User: The target is an Inhibitor I9 domain-containing protein from Chytriomycetaceae, possibly one domain of a longer protein. Its sequence: MHSASKIIVLFKEGTAADVVEAAAQKIISNGGSIGHRYSTTMIGFAATVPDSVLSALNDDVHIESIEADGEVSTLFKAKGN
The starting binder is an antibody Fv, heavy then light chain, each numbered sequentially: VH: QVQLVQSGAEVKKPGSSVKVSCKASGGLVSRQFISWVRQAPGQGLEWMGWIIHNRGAINYAQKFQGRVIITADESSNTAYMELNSLKSEDTAVYYCAKGMLIAVRRRGNRLYFAIDIWGQGTMVTVSS VL: DIVLTQTPLSLPVSLGDQASISCRSSQSLLDSDGDTLLHWYLQKPGQSPKLLIYKVSNRASGVPDRFSGSGSGTDFTLKISRVEAEDLGVYFCSQIDPSERITFGAGTKLELK

Modelled complex:
Amino acid sequence: MHSASKIIVLFKEGTAADVVEAAAQKIISNGGSIGHRYSTTMIGFAATVPDSVLSALNDDVHIESIEADGEVSTLFKAKGN
Amino acid sequence: QVQLVQSGAEVKKPGSSVKVSCKASGGLVSRQFISWVRQAPGQGLEWMGWIIHNRGAINYAQKFQGRVIITADESSNTAYMELNSLKSEDTAVYYCAKGMLIAVRRRGNRLYFAIDIWGQGTMVTVSS
Amino acid sequence: DIVLTQTPLSLPVSLGDQASISCRSSQSLLDSDGDTLLHWYLQKPGQSPKLLIYKVSNRASGVPDRFSGSGSGTDFTLKISRVEAEDLGVYFCSQIDPSERITFGAGTKLELK
Repeated sequence: MHSASKIIVLFKEGTAADVVEAAAQKIISNGGSIGHRYSTTMIGFAATVPDSVLSALNDDVHIESIEADGEVSTLFKAKGN
Repeated sequence: QVQLVQSGAEVKKPGSSVKVSCKASGGLVSRQFISWVRQAPGQGLEWMGWIIHNRGAINYAQKFQGRVIITADESSNTAYMELNSLKSEDTAVYYCAKGMLIAVRRRGNRLYFAIDIWGQGTMVTVSS
Repeated sequence: DIVLTQTPLSLPVSLGDQASISCRSSQSLLDSDGDTLLHWYLQKPGQSPKLLIYKVSNRASGVPDRFSGSGSGTDFTLKISRVEAEDLGVYFCSQIDPSERITFGAGTKLELK
């Protein structure tokens, strides 16, 4: 479906592996897919996520950031001033 | 689900400033698209500005540029809107509202939002 | 800024009527990624606005299917197939322009005859 986003989901430092996996499974159960997983310097994963699931991810207190996939070097850059 | 609770009503004199707070629960204000919108009595909705704190991104409506300051405090999970040099025409209900993330696009790392959750509003009356 | 013009500004109805509200933008809202960020809100008397429709035609959670949105480019429509008492209030369209600024239409008041 053309209503999907390719994203990188980064979790807060210290987030337990089972919390990360629960988020991944929620994406899968709603028709998304998980790509590369990160477990050392960054904690999280790349994913293709139906746009309908994005709001729940953005509201998750364990997630530090959601970024477009393909901009790894700019993941923490801010827009604006 | 995220909920937004705003500070109470205020009565202000012309020339003064007001700072309205917007406390989030059920989510992190630092990651949310938080917008401020006002509504004068009997009038429509007027956008004032938005912030995405963890990206250091802020945007103000041209009308309010120079008079409005929108901030967020991560430790208290609270967003703020300060409006300076108040006039009687600033009498309005002030809303904070959060955006629902509805799309992410690769070019420019664009996050697209629709405002979905609104605070209860804060009446600010400016009178001498 | 993009100007959104709503018509009519007041729409008197009887309960059970079909209703149609128009929103016209001063420029095309189709962006380079193929998205159209046009949204509809209902503000019931004494309440905060609530999201009804996002991205032209997507109903927000809990919004009945008697509400539908359509349109493209500069012309957009919100339809209510059978108006109920709880639908009365002011409807606003809204958009985000390329500079990530938000504008609202002036509103359409749906009210009983």
What does the binding site look like?

Model: It combines helix residues from Asp51 to Asp59, strand residues around Ser5 and Ile66, and nearby loops. Acidic groups such as Asp51, Asp59 and Glu67 surround a less polar patch containing Leu54, Ile66 and Ala68. Lys12 and Lys79 add positive charge. Nothing here is measured in a lab: the structures are computed, and each effect is called from a prediction model's own score of the interface.

User: Take the heavy-chain mutant G56L + M100T + F113R. Gly56, in CDR-H2, has no steady target contact. In CDR-H3, Met100 rests against Ser55 and Phe113 grazes Asn58. What happens?

Model: The mutant is much less likely to bind, by the model, so the starting design remains the current lead. None of the new side chains has a reliably predicted position. Losing Met100's nonpolar surface may contribute, but the three substitutions cannot be separated.

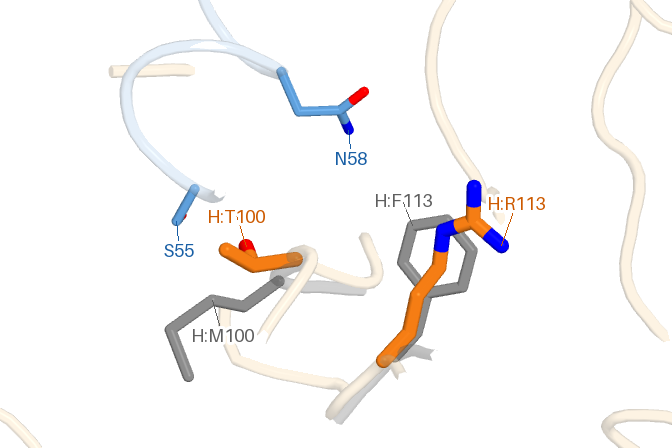
Heavy M100T and F113R near target Ser55 and Asn58, with the mutant laid onto the earlier design's pose; old side chains are gray, new ones orange and target residues blue. Only one of the repeated predictions is pictured each time, with dashes for its possible hydrogen bonds; a bond that most other predictions lack is treated as absent in the text.

User: Heavy Arg105, in CDR-H3, hydrogen-bonds to Ser5 and forms a salt bridge with Asp51. What does R105K do alone?

Model: Predicted binding is weaker, and the current lead stays. Lys105 has no dependable modelled contacts. Both side chains are positively charged, so charge alone seems insufficient; arginine's larger, more versatile polar group probably suits this spot better.

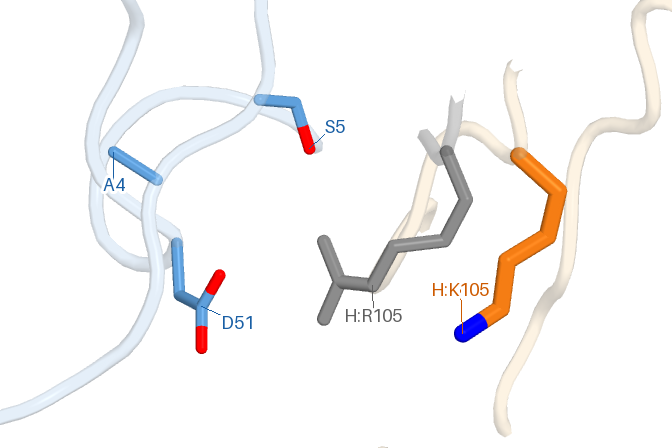
Heavy R105K beside target Ala4, Ser5 and Asp51.

User: Now heavy L28E + R31K + L111R. In CDR-H1, Leu28 lies against Val61, while Arg31 hydrogen-bonds to Asn58's side chain and to the backbone of Asn58, Asp60 and Ile63. Leu111, in CDR-H3, makes slight contact with Ile66.

Model: The predicted effect is positive, and all three substitutions carry forward in the new current lead. Glu28 forms a salt bridge with Lys12, and Lys31 keeps the backbone hydrogen bonds. Arg111 forms a salt bridge with Glu67 and hydrogen-bonds to Ile66's backbone. Heavy Val2 loses its contact with Asp59. The new pairings of opposite charges plausibly help, though the gain belongs to the set.

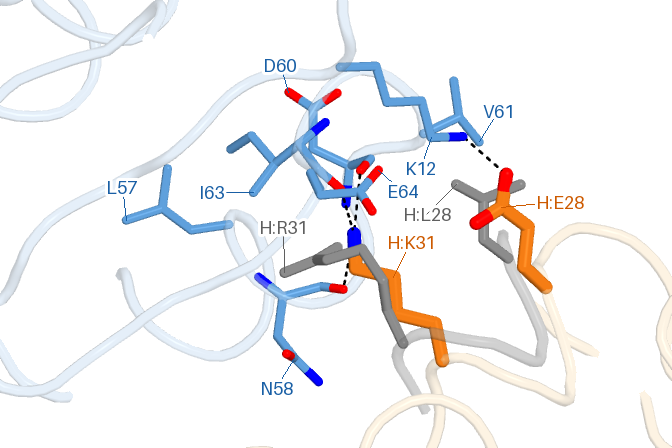
Heavy L28E and R31K near target Lys12, Leu57, Asn58, Asp60, Val61, Ile63 and Glu64.

User: What about heavy L101D + Y112R with light E100D? Heavy Leu101, in CDR-H3, sits against Leu54, Asn58 and Ile66. Heavy Tyr112 has no steady contact, and light Glu100, in CDR-L3, only brushes Asn81.

Model: By the model, this mutant is far less likely to bind; the current lead is unchanged. The replacements have no trustworthy placement. Asp101 would put a charge where leucine meets nonpolar side chains, a likely problem, but the other two substitutions may matter too.

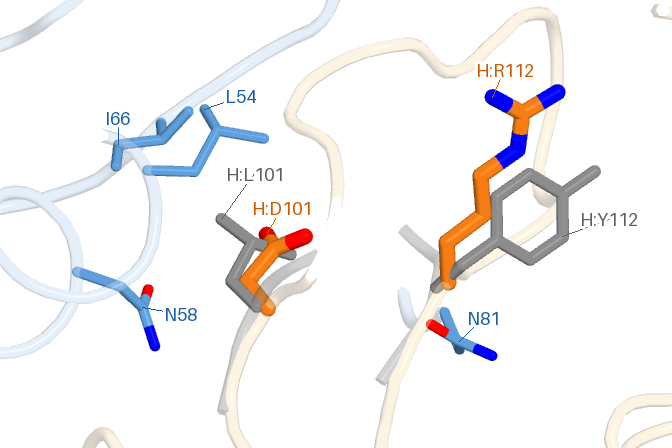
Heavy L101D and Y112R near target Leu54, Asn58, Ile66 and Asn81, with the mutant laid onto the earlier design's pose.

User: Heavy Asn54, in CDR-H2, makes no steady contact with the target. Does N54D change anything?

Model: Yes: predicted binding is much weaker, so the substitution is not kept. Asp54 has no reliable contacts in the model. The old contacts do not explain such a large effect from a single substitution.

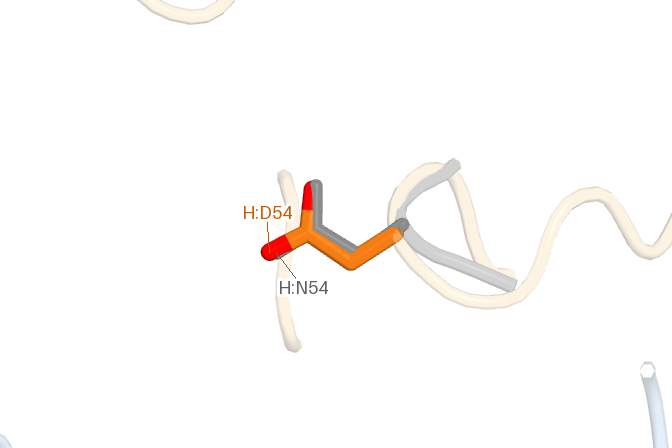
Heavy N54D, laid onto the earlier design's pose, with no target residue close enough to be drawn.

User: Consider heavy G56D + A57G + L101Y. Gly56 lacks a steady contact, its CDR-H2 neighbor Ala57 touches Gly80, and Leu101 occupies the Leu54, Asn58 and Ile66 patch.

Model: The predicted effect is strongly negative, and the current lead holds. No replacement settles into a reliable position. Tyrosine is bulkier than leucine and may fit position 101 poorly, but the CDR-H2 substitutions could share the blame.

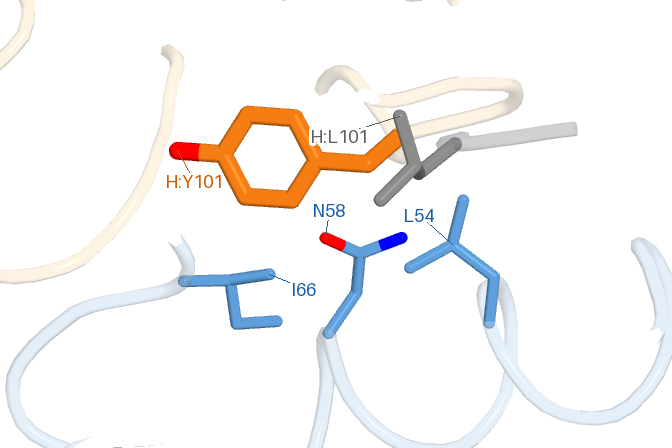
Heavy L101Y near target Leu54, Asn58 and Ile66.

User: And heavy R55N + R106K + R110M? Arg55, in CDR-H2, has a salt bridge with Glu67 and lies against Gly80. In CDR-H3, Arg106 contacts Gly70 and Arg110 skims Asn81.

Model: This mutant is much less likely to bind, by the model, and is set aside. The new side chains have no dependable contacts. Asn55 is neutral and cannot replace the salt bridge with Glu67, which may be part of the cause.

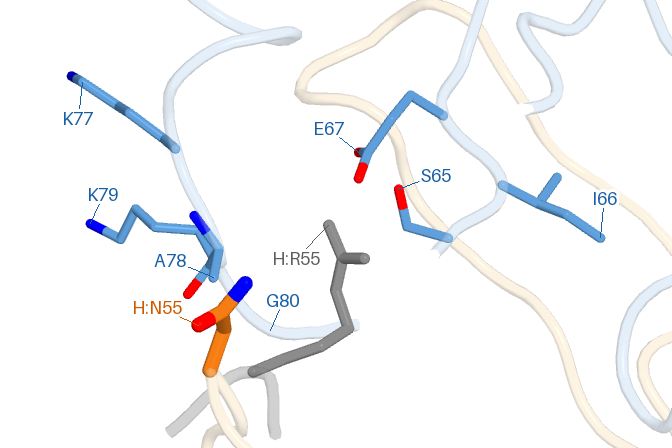
Heavy R55N near target Ser65, Ile66, Glu67, Lys77, Ala78, Lys79 and Gly80, with the mutant laid onto the earlier design's pose.

User: Next, heavy E28M + R105V + R111M. In the current lead, Glu28 pairs with Lys12, Arg105 hydrogen-bonds to Ser5 and Ala4's backbone, and Arg111 pairs with Glu67 and hydrogen-bonds to Ile66's backbone.

Model: Predicted binding is far weaker, leaving the current lead in place. Here the new contacts are visible: Met28 lies against Lys12, Val105 lightly meets Ala68, and Met111 lightly meets Asn58 and Ile66. Gln32 gains a hydrogen bond to Asn58's backbone. The likely cost is the loss of charged and polar interactions, shared among the three substitutions.

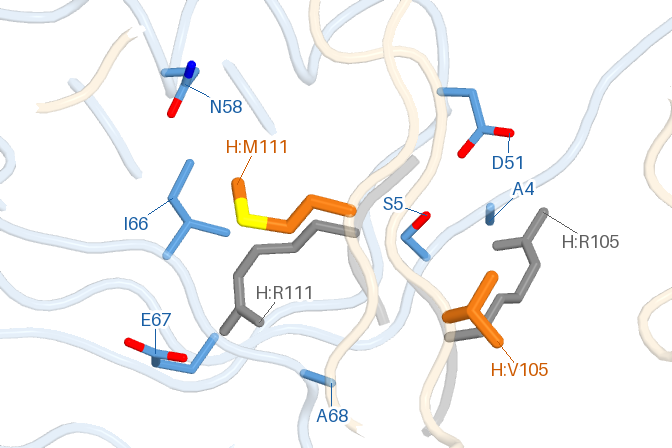
Heavy R105V and R111M near target Ala4, Ser5, Asp51, Asn58, Ile66, Glu67 and Ala68.

User: Heavy Ala103, in CDR-H3, has only light contact with Ser5, Asp51 and Leu54. How does A103P fare?

Model: Badly: the model makes it much less likely to bind, and alanine stays. Pro103 has no reliable predicted contacts. Proline restricts the backbone, so it may disturb the loop that holds neighboring contact residues.

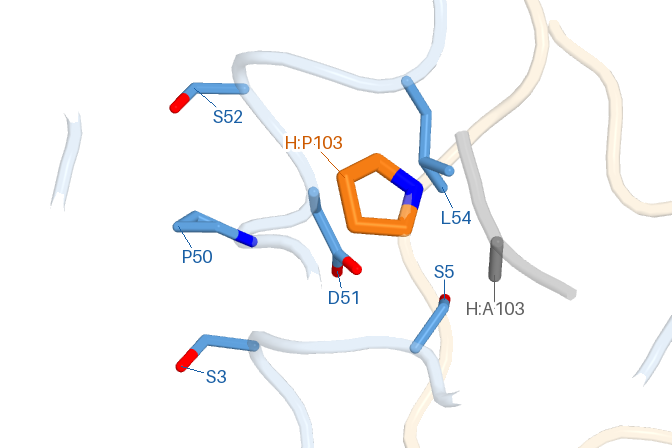
Heavy A103P near target Ser3, Ser5, Pro50, Asp51, Ser52 and Leu54, with the mutant laid onto the earlier design's pose.

User: How about heavy R55N + R105M + F113Y? Arg55 pairs with Glu67, Arg105 hydrogen-bonds to Ser5 and Ala4's backbone, and Phe113 lightly touches Asn58.

Model: The predicted effect is negative and large, so nothing carries forward. The model gives no firm placement for the replacements. Two positive charges disappear beside an acidic site, a plausible weakness, although F113Y is also in the mix.

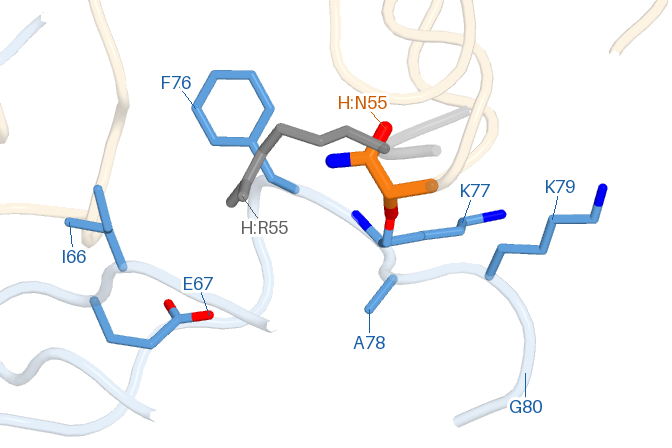
Heavy R55N near target Ile66, Glu67, Phe76, Lys77, Ala78, Lys79 and Gly80.

User: Then heavy L101G + R106H + F113K, all in CDR-H3. Leu101 fills the Leu54, Asn58 and Ile66 patch, Arg106 rests on Gly70, and Phe113 is just within reach of Asn58.

Model: By the model, binding is much less likely, and the current lead remains. None of the new contacts can be trusted. Gly101 has no side chain to cover the nonpolar patch, a probable loss, but the combination does not isolate it.

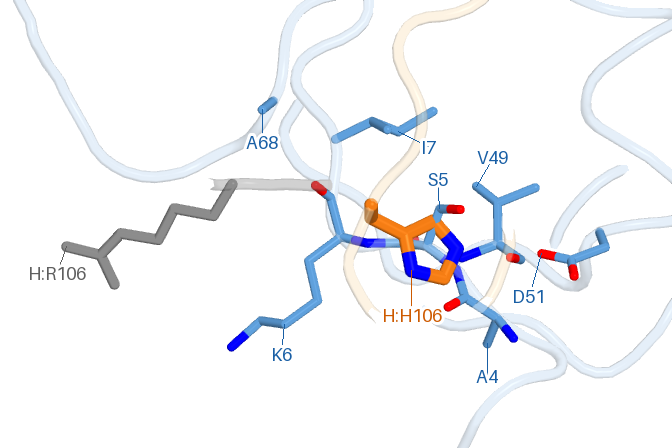
Heavy R106H near target Ala4, Ser5, Lys6, Ile7, Val49, Asp51 and Ala68, with the mutant laid onto the earlier design's pose.

User: Heavy I52V + I102L with light D33E looks conservative. Heavy Ile52, in CDR-H2, and light Asp33, in CDR-L1, have no steady contacts; heavy Ile102, in CDR-H3, lightly meets Asp51 and Leu54.

Model: Even so, predicted binding is much weaker, and the substitutions are dropped. Leu102 keeps the light contacts, while Val52 and light Glu33 still have none that are steady. Arg111 loses its packing against Glu67. These modest changes do not account for the size of the effect.

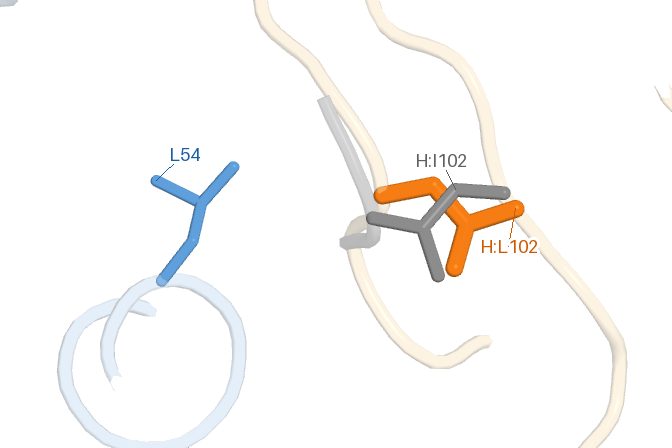
Heavy I102L near target Leu54.

User: What of heavy I52Y + R111L with light T36N? Ile52 and light Thr36, in CDR-L1, lack steady contacts. Arg111 has its salt bridge with Glu67 and hydrogen bond to Ile66's backbone.

Model: The mutant is far less likely to bind, by the model, so the current lead persists. No new side chain is placed with confidence. R111L restores the starting residue and removes the charge facing Glu67, a likely contributor, though not an isolated one.

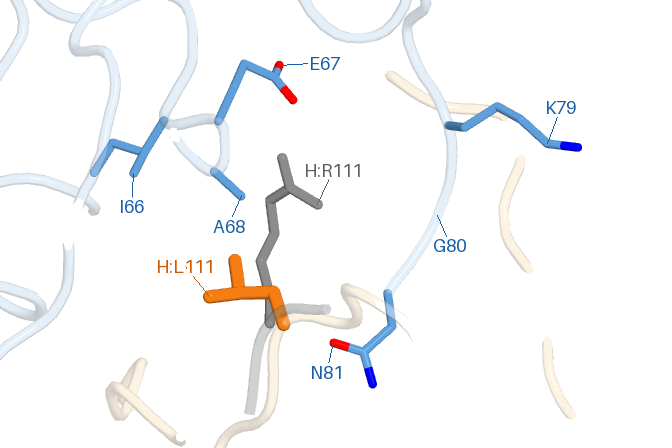
Heavy R111L near target Ile66, Glu67, Ala68, Lys79, Gly80 and Asn81, with the mutant laid onto the earlier design's pose.

User: Now heavy I102T + V104Y + R105E. Ile102 is lightly placed by Asp51 and Leu54. Val104 lies against Ile7, Leu54 and Ala68, and its backbone hydrogen-bonds to Ser5. Arg105 hydrogen-bonds to Ser5 and Ala4's backbone.

Model: The predicted effect is strongly negative, and the current lead is retained. The replacements have no dependable contacts. R105E reverses a charge near Asp51, where repulsion is plausible, and Tyr104 is much larger than valine; their separate effects are unknown.

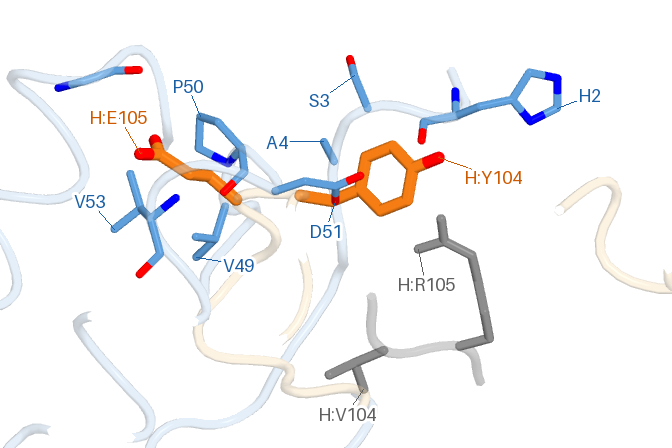
Heavy V104Y and R105E near target His2, Ser3, Ala4, Asn30, Val49, Pro50, Asp51 and Val53, with the mutant laid onto the earlier design's pose.

User: Heavy Leu101 still covers Leu54, Asn58 and Ile66. Is L101M, another nonpolar side chain, tolerated on its own?

Model: No, predicted binding drops sharply and leucine stays. Met101 has no reliable modelled contacts. Because methionine is also nonpolar, the result suggests that side-chain shape matters here as well as polarity.

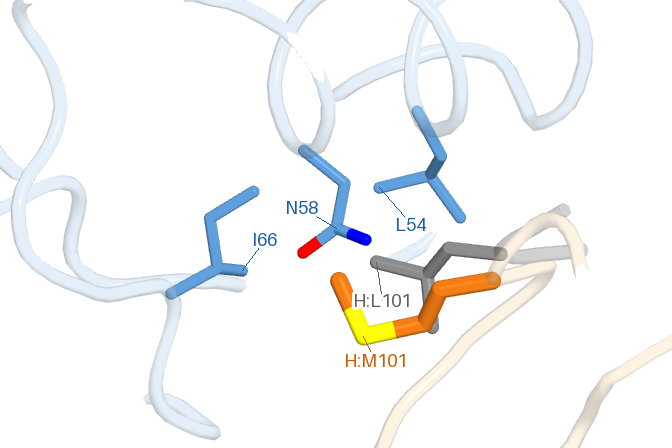
Heavy L101M near target Leu54, Asn58 and Ile66, with the mutant laid onto the earlier design's pose.

User: Heavy Gln32, in CDR-H1, hydrogen-bonds to Asp59. What does Q32H do?

Model: The mutant is more likely to bind, by the model, and Q32H joins the current lead. His32 now lies against Asp59 in place of the hydrogen bond. Histidine is aromatic and can carry positive charge, which may suit this acidic neighbor.

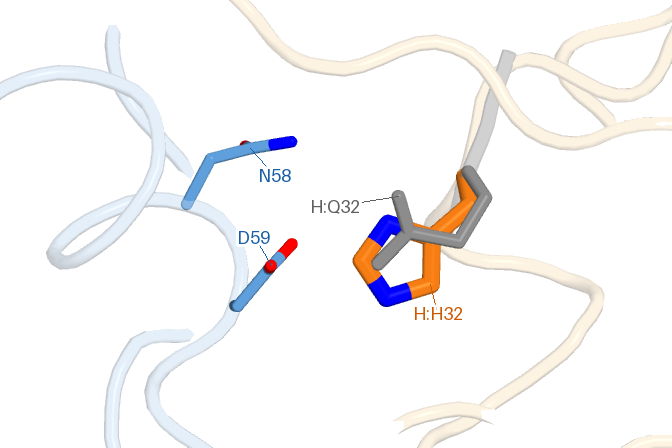
Heavy Q32H near target Asn58 and Asp59.

User: Light Lys55, in CDR-L2, forms a salt bridge with Asp51. Does K55R preserve that?

Model: Not dependably: predicted binding is much weaker, so lysine stays. Arg55 has no reliable contacts despite keeping the positive charge. Its larger side chain may fit less well.

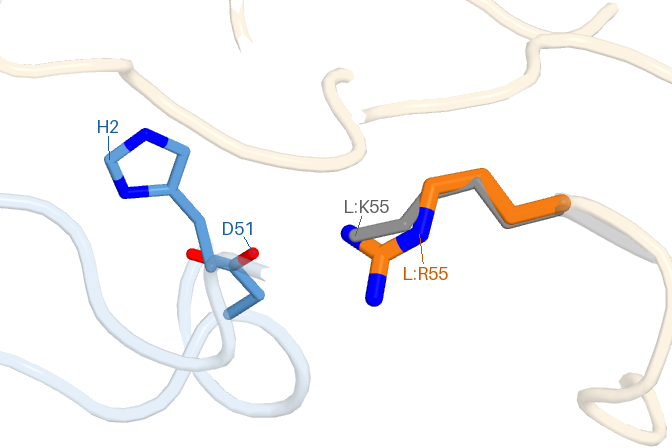
Light K55R near target His2 and Asp51, with the mutant laid onto the earlier design's pose.

User: Which design comes out best, and what does this target want from a binder?

Model: The best design carries heavy L28E + R31K + Q32H + L111R. It is predicted to bind far better than the start, with moderate confidence in its modelled interface. Its sequence: VH: QVQLVQSGAEVKKPGSSVKVSCKASGGEVSKHFISWVRQAPGQGLEWMGWIIHNRGAINYAQKFQGRVIITADESSNTAYMELNSLKSEDTAVYYCAKGMLIAVRRRGNRRYFAIDIWGQGTMVTVSS VL: DIVLTQTPLSLPVSLGDQASISCRSSQSLLDSDGDTLLHWYLQKPGQSPKLLIYKVSNRASGVPDRFSGSGSGTDFTLKISRVEAEDLGVYFCSQIDPSERITFGAGTKLELK

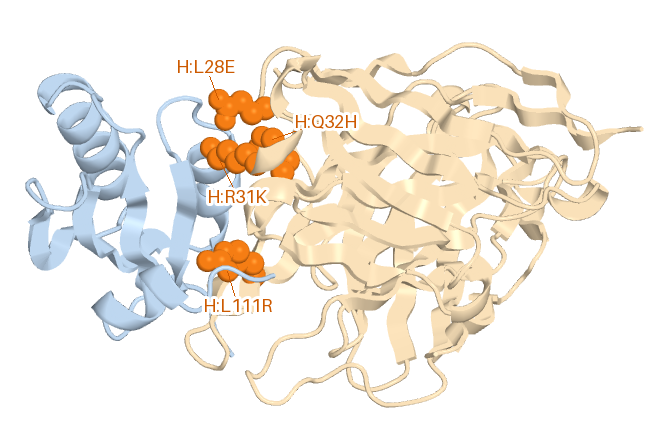
The whole final complex, with the target pale blue, the binder pale orange and the side chains that differ from the start shown as orange spheres.

The predictions favor a nonpolar CDR-H3 center framed by matched charges. Heavy Leu101 covers Leu54 and Ile66; methionine fails there alone, and aspartate, tyrosine and glycine fail in combinations. Val104 supports the same patch, but its replacement was tested only alongside others.

Around that center, the acidic target residues favor positive side chains of particular sizes: arginine at heavy 105 and lysine at light 55, near Asp51. Swapping either for the other basic residue weakens predicted binding. Heavy Arg55 and Arg111 face Glu67, and mutants losing either charge do worse, always with other substitutions present. In CDR-H1, Glu28 matches Lys12, Lys31 reaches backbone groups, and His32 suits Asp59; only the histidine gain is isolated.

The predictions advise against proline at heavy 103 and aspartate at heavy 54, even though neither original residue makes a strong contact. A quiet position is therefore not automatically free to change, and a conservative substitution is not automatically safe.